# A nanobody against a Clostridiaceae ATP-binding protein

A lysine projected from the target's first strand, placing a positive charge among the hydrophobic side chains of the binding site. Beside it lay a helix and a glycine-rich loop. The target was an ATP-binding protein from a Clostridiaceae bacterium, possibly a single domain of it. All structures and substitution effects described here were inferred by computation, and none was measured.

Target sequence: MIKVIYGPKGTGKTKLLVDSANRMAKQAKGTVVFIDDSTKLIYDLSHRIRFVNVSEYPPLNHESFFGFICGILSQDYDIEGIFIDRINFITKENIEEFESFFKKLKVLAENHKTLFFITLNGPAEKMPDFLRQYTE

Starting nanobody: QVQLVESGGGLVQAGGSLRLSCAASGSVSNVFYMGWYRQAPGKQRELVAAISHEGSTEYADSVKGRFTISRDNAKNTVYLQMNSLKPGDTAVYYCNLLLYSGGKAQEYWGQGTQVTVSS

Predicted structure:
Amino acid sequence: MIKVIYGPKGTGKTKLLVDSANRMAKQAKGTVVFIDDSTKLIYDLSHRIRFVNVSEYPPLNHESFFGFICGILSQDYDIEGIFIDRINFITKENIEEFESFFKKLKVLAENHKTLFFITLNGPAEKMPDFLRQYTE
Amino acid sequence: QVQLVESGGGLVQAGGSLRLSCAASGSVSNVFYMGWYRQAPGKQRELVAAISHEGSTEYADSVKGRFTISRDNAKNTVYLQMNSLKPGDTAVYYCNLLLYSGGKAQEYWGQGTQVTVSS
Repeated sequence: MIKVIYGPKGTGKTKLLVDSANRMAKQAKGTVVFIDDSTKLIYDLSHRIRFVNVSEYPPLNHESFFGFICGILSQDYDIEGIFIDRINFITKENIEEFESFFKKLKVLAENHKTLFFITLNGPAEKMPDFLRQYTE
Repeated sequence: QVQLVESGGGLVQAGGSLRLSCAASGSVSNVFYMGWYRQAPGKQRELVAAISHEGSTEYADSVKGRFTISRDNAKNTVYLQMNSLKPGDTAVYYCNLLLYSGGKAQEYWGQGTQVTVSS
């Protein structure tokens, strides 16, 4: 399952994502992963969450980031949820570059029975149409 | 296993108020996300407001300052207080819930409740 929250920069999306990750991790028997481009949130996350700071690695684009996620999943078959804050800030690409990424991610999520809960920052009036199926 | 029932929709004049309720019943446990969505004729469904179990909220820009999402965990109920309603708020409003059960995240939707704002 893929759940996307899209909207302008603000504290609401990130705090909602952190709260949801912590709540799921409290009940999950397997692993919950949280992916971000900094360490600012590490103290807001439960110690049960595997935190991944992508800034520790060479710059990623949407294709290499997909491979990065596959690498995470291939090492741990007990991952039940992957929470990603501000995905378009991780790759520094326009949101329009992500259509093929989300199509592939949907197949990956179904095959591994993993929740992907993702935030994106962008103006409300400029939300790409392909994202709407993931925001419902 | 889980059923969501929306109520509180109806016809209201512009500038008026409505309060939507969404009651969850059945095997309701481990809820981590609750949201209100809306779909106007000829448009795709959009997020209106969301709330975590801990009370963190997110609002669509078009409703910020006019709508308030809230929750009652004891009753497994989420509310949407809609003030200063505009004709552009006319839509079917859907309740959405994510919970963890059976070793995975699960998503549930209500059947929707119609809100019509006349000018």

Numbering runs sequentially along each chain and follows no antibody scheme. Each variant was built on the reference, the best design up to that point.

## CDR1 and the target's helix

The first variant combined F32L in CDR1 with H53Y in CDR2. F32 had rested on the target's S20, R23, M24, L115 and F117, with a backbone hydrogen bond to S20, while H53 had hydrogen-bonded to R23. With both introduced, predicted binding improved, and this became the reference. L32 touched only R23 and M24, Y53 lay against R23, and the binder's V31 gained a backbone hydrogen bond to that arginine. An unfavorable approach between binder E54 and target D19 also disappeared. The loops may have settled better on the helix, but neither substitution could be credited alone.

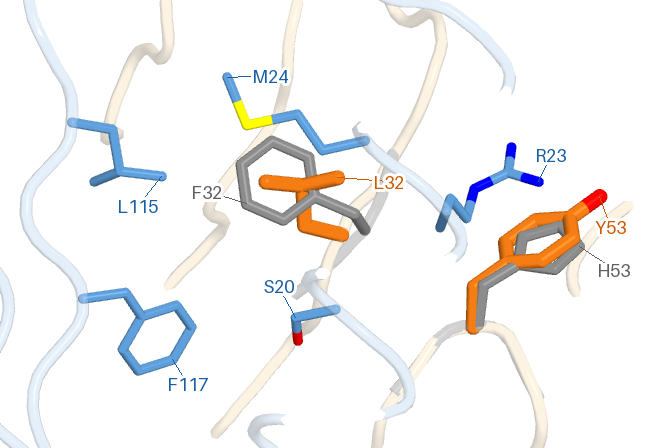
F32L and H53Y near the target's S20, R23, M24, L115 and F117, with old side chains gray, new ones orange and target residues blue. Here and below, any dashes link polar atoms that lie close in one sampled model; the description keeps to bonds found in a majority of the models.

Y33D was paired with Y100F in CDR3. Y33 had hydrogen-bonded to the target's K3 and leaned on F117, while Y100 had covered M24, Q27 and A28 and hydrogen-bonded to E80. The pair shifted predicted binding very unfavorably. No reliable pose emerged, so the new contacts were unknown. Losing a ring at one position and a hydroxyl at the other could each have contributed.

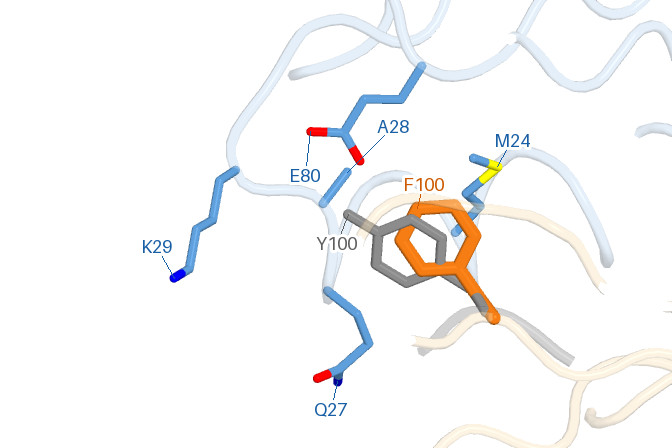
Y100F, laid onto the earlier design's pose, near the target's M24, Q27, A28, K29 and E80.

## The glycine-rich loop and the strands

E58N changed a CDR2 glutamate that had hydrogen-bonded to the target's T11 and the backbone of G12 and K13. In the prediction, this variant roughly matched the reference and was not retained. N58 bonded only to T11, and binder K64 reached the backbone of G10. One set of polar contacts apparently substituted for another.

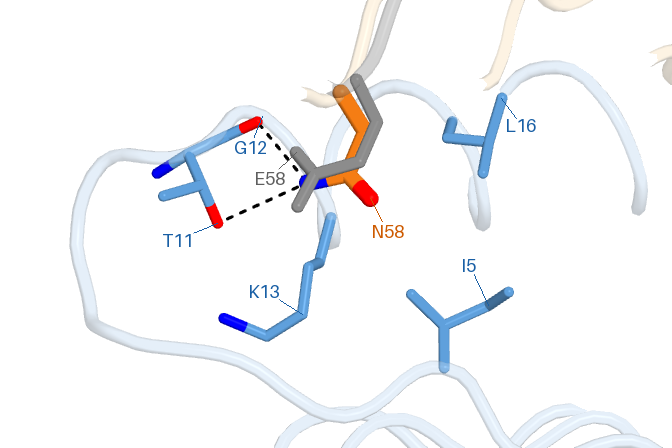
E58N beside the target's T11, G12 and K13.

E107W replaced the CDR3 glutamate that formed a salt bridge with the target's K3. When it was introduced, predicted binding weakened sharply. W107 lay against M1 and K3, but the salt bridge was gone, as were hydrogen bonds from binder N96 to K3 and from E58 to the loop. Nonpolar contact probably could not repay the loss of the lysine's charged partner.

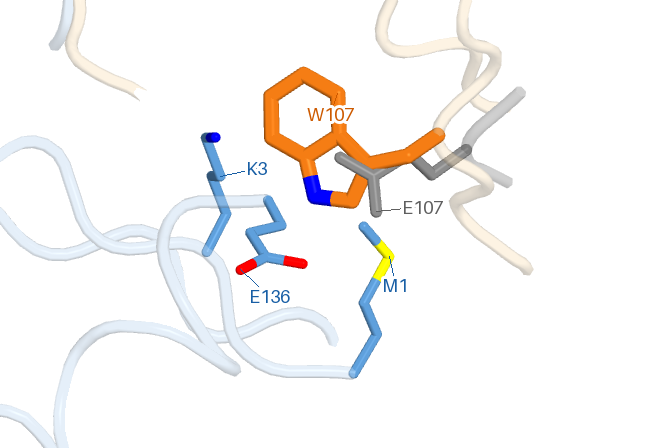
E107W with the target's M1, K3 and E136.

L98F enlarged a CDR3 residue that sat on the target's M1 and F117. It left computed binding about where it was, and leucine stayed. F98 additionally reached K3 and L115, while the binder's N96 and Y37 lost hydrogen bonds to K3 and the T135 backbone, respectively. The gains and losses may have cancelled.

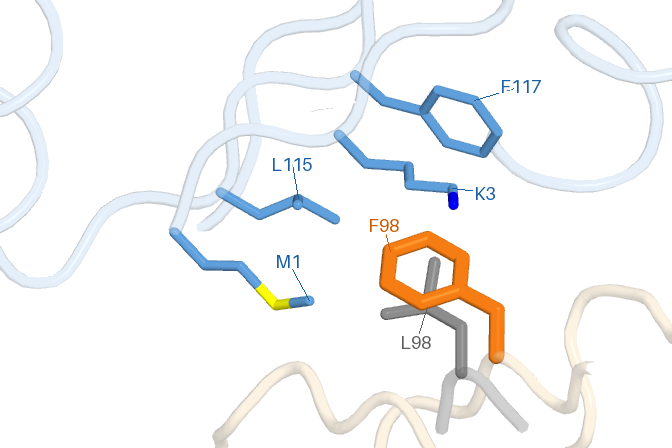
L98F among the target's M1, K3, L115 and F117.

## CDR2 along the helix and loop

Y53F removed the hydroxyl from the ring lying on the target's R23. The variant stood level with the reference in predicted binding and was set aside. F53 made the same contact, suggesting that the ring served the arginine and the hydroxyl added little.

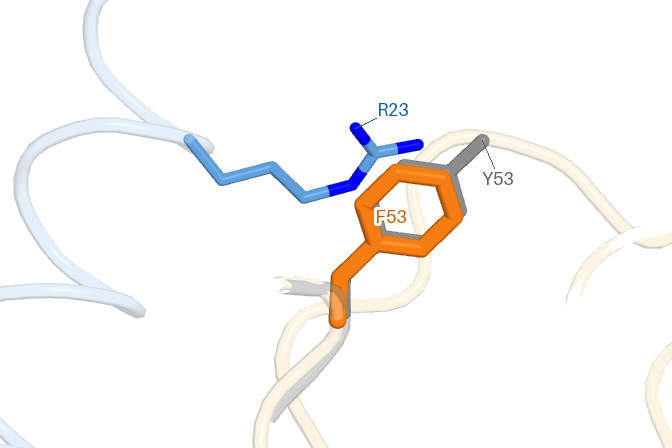
Y53F next to the target's R23.

S52Q lengthened a serine that hydrogen-bonded to the target's D19. With it in place, predicted binding was much weaker. The model found no dependable arrangement for the complex. Glutamine can also donate hydrogen bonds, so its length was the likelier problem this close to the helix.

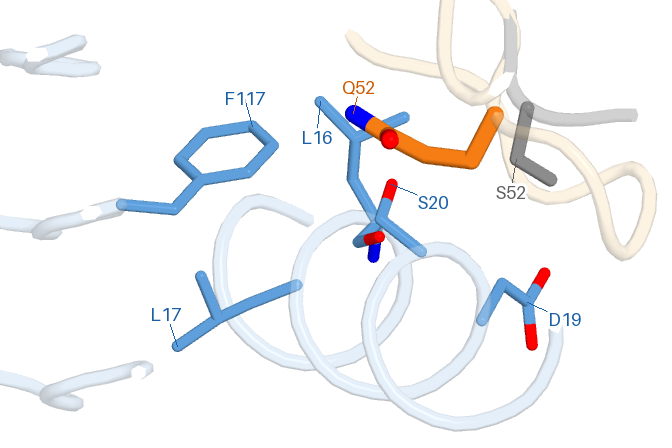
S52Q, laid onto the earlier design's pose, near the target's L16, D19 and S20.

A50L and S56Y enlarged two small residues. A50 had only grazed the target's L16, and S56 had touched K15 and hydrogen-bonded to D19. Together they left predicted binding essentially unchanged and were not kept. L50 reached I5 and L16, while Y56 lay on K15 and D19 without the serine's hydrogen bond. Added hydrophobic contact may have offset lost polar bonding.

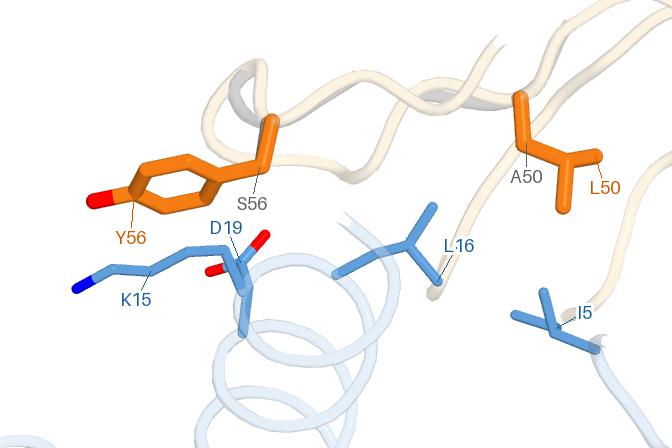
A50L and S56Y with the target's I5, K15, L16 and D19.

E58A cut back the glutamate bonded to the target's T11, G12 and K13. This variant outperformed the reference in the prediction and replaced it. A58 rested on G12, binder Y59 formed a backbone-to-backbone hydrogen bond with T11, and binder A50 settled on L16. The small side chain probably let CDR2 approach more closely. Removing the charge seemed insufficient by itself, since asparagine had brought no gain.

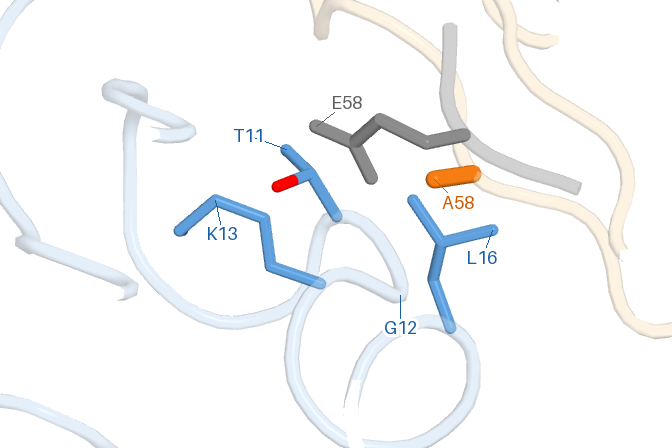
E58A beside the target's T11, G12, K13 and L16.

## Around the target's K3, D19 and R23

N30E and Y33E put two acids into CDR1. N30 had touched the target's Q27, and Y33 had hydrogen-bonded to K3 while contacting L16 and F117. When both were introduced, predicted binding weakened, and the reference stood. E30 formed a salt bridge with R23 and E33 another with K3, but position 33 lost F117. Charge pairing may have been poor compensation for aromatic contact, although the two effects were not separated.

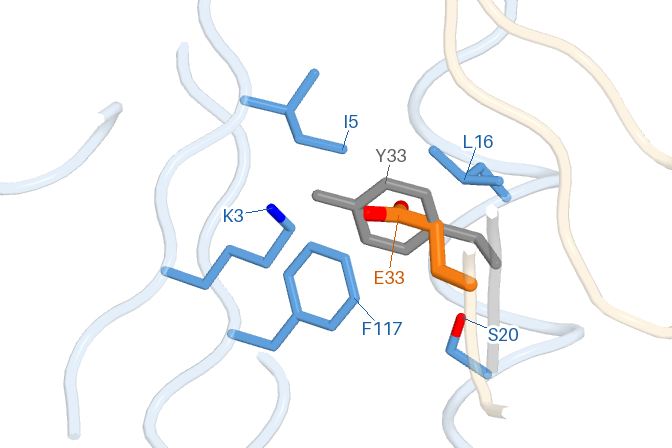
Y33E near the target's K3, I5, L16 and F117.

V31T came with S52N. The V31 backbone had hydrogen-bonded to the target's R23, and S52 had bonded to D19. The pair left modelled binding where it was and went no further. Both new residues made only faint contact, and binder Y33 and Y37 lost their bonds to K3. New hydrogen bonds from the binder's S29 backbone to R23 and from N30 to Q27 perhaps compensated. The serine's bond to D19 was therefore dispensable in this setting.

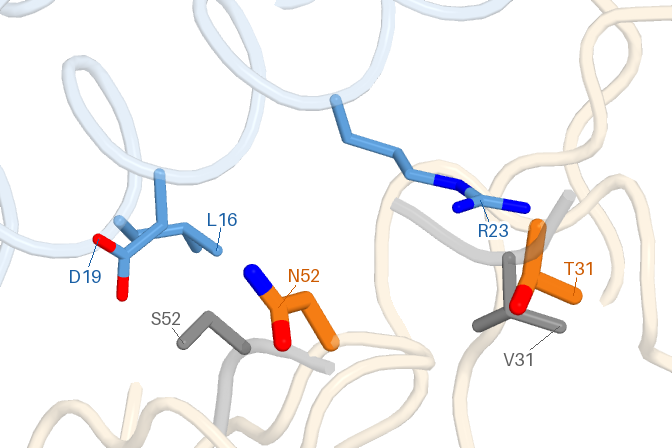
V31T and S52N with the target's L16, D19 and R23.

L32E placed an acid where leucine had lain on the target's R23 and M24. Its predicted binding fell far below that of the reference, and it was dropped. E32 still touched R23, but formed no salt bridge and lost M24. The likely cost was a carboxylate without a partner on a surface suited to a hydrophobic side chain.

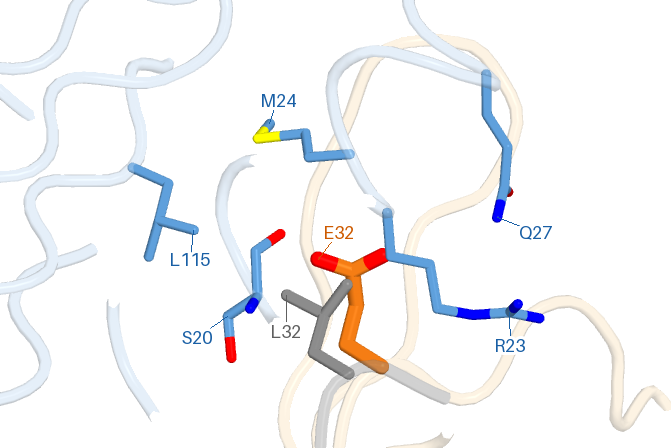
L32E near the target's S20, R23, M24 and L115.

N30D was combined with E107D. N30 had rested on the target's Q27, while E107 had touched M1 and formed the K3 salt bridge. With these substitutions, predicted binding was weaker, so neither was kept. Both aspartates preserved those contacts, and only the hydrogen bond from binder Y37 to K3 was lost. The contacts did not clearly explain the decline.

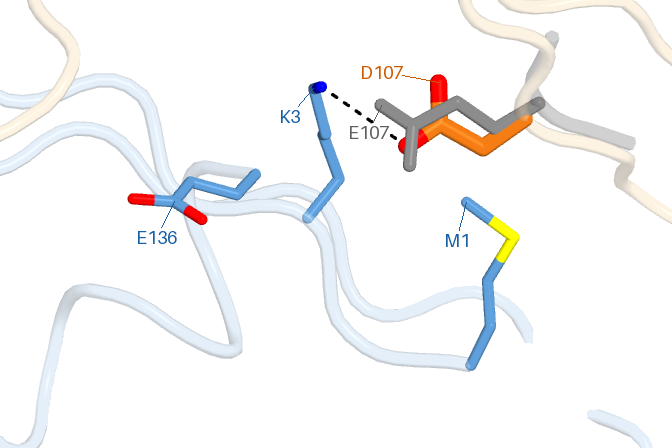
E107D with the target's M1, K3 and E136.

S56Y was tried alone, replacing the serine that touched the target's K15 and bonded to D19. It shifted computed binding unfavorably and was discarded. Y56 contacted both residues but lacked that hydrogen bond, and binder A50 lost L16, although binder Y53 and E54 gained backbone bonds to D19. The ring may have displaced CDR2. L50 might have cushioned this in the earlier pairing, but that variant also differed at position 58.

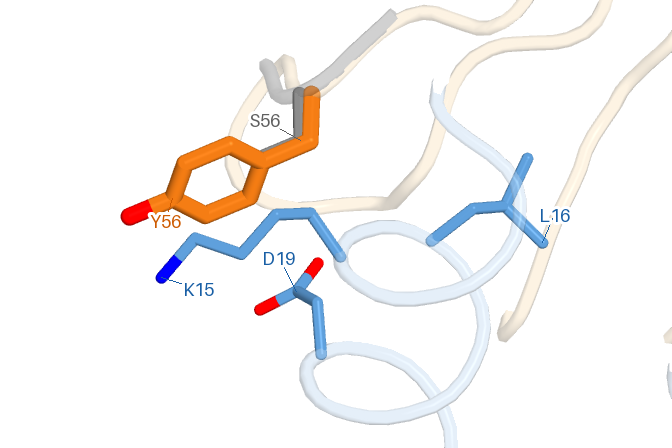
S56Y beside the target's K15, L16 and D19.

L98H and Y100F altered CDR3 together. L98 had covered the target's M1 and F117, and Y100 had lain on M24, Q27 and A28 while bonding to E80. The variant greatly underperformed the reference in the prediction. H98 touched only K3, F100 stayed in place without the E80 hydrogen bond, and binder Y33 lost its bond to K3. Either the lost hydrophobic cover or the missing hydroxyl could have been responsible, as Y100F was never tested alone.

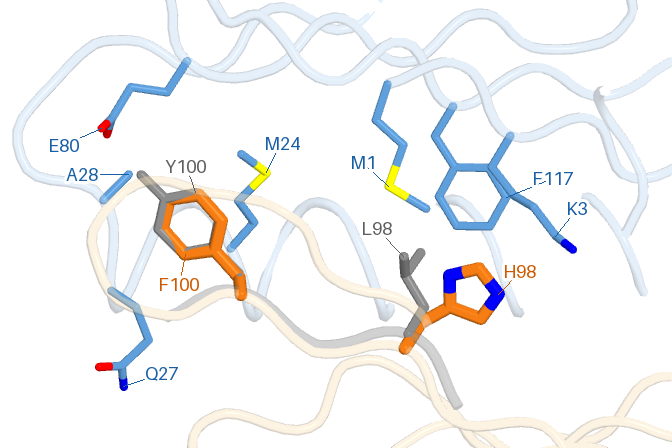
L98H and Y100F among the target's M1, K3, M24, Q27, A28, E80 and F117.

## The whole interface

The best design carried F32L, H53Y and E58A. Its predicted binding was far better than that of the starting nanobody, and its interface was modelled with confidence.

Final nanobody: QVQLVESGGGLVQAGGSLRLSCAASGSVSNVLYMGWYRQAPGKQRELVAAISYEGSTAYADSVKGRFTISRDNAKNTVYLQMNSLKPGDTAVYYCNLLLYSGGKAQEYWGQGTQVTVSS

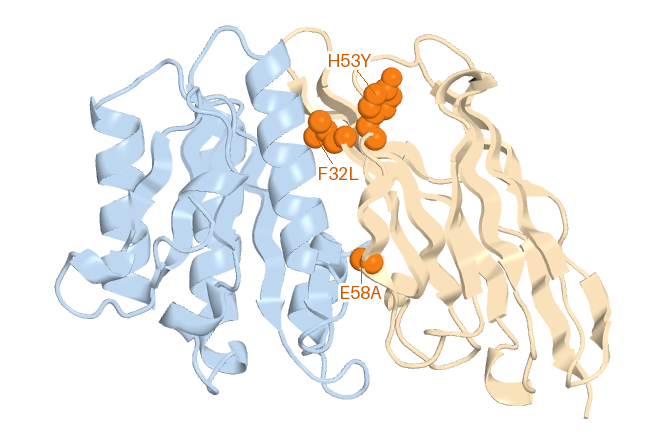
The final complex, with the target pale blue, the binder pale orange and side chains that differ from the start shown as orange spheres.

The predictions favored an acidic partner for the target's K3, supplied by binder E107 and supported by hydrogen bonds from Y33 and Y37. Along the helix, they favored a hydrophobic residue at binder position 32 against M24 and an aromatic ring at 53 against R23. Alanine at 58 suited the glycine-rich loop, and small polar residues at 52 and 56 suited D19. Leucine or phenylalanine served at 98 over M1 and F117. Tyrosine remained the safest choice at 33 and 100, though that evidence came only from paired substitutions.

The predictions argued against an acid at 32, tryptophan at 107, glutamine at 52 and tyrosine on its own at 56. Every variant that added an acid to CDR1 fared worse, even when new salt bridges formed.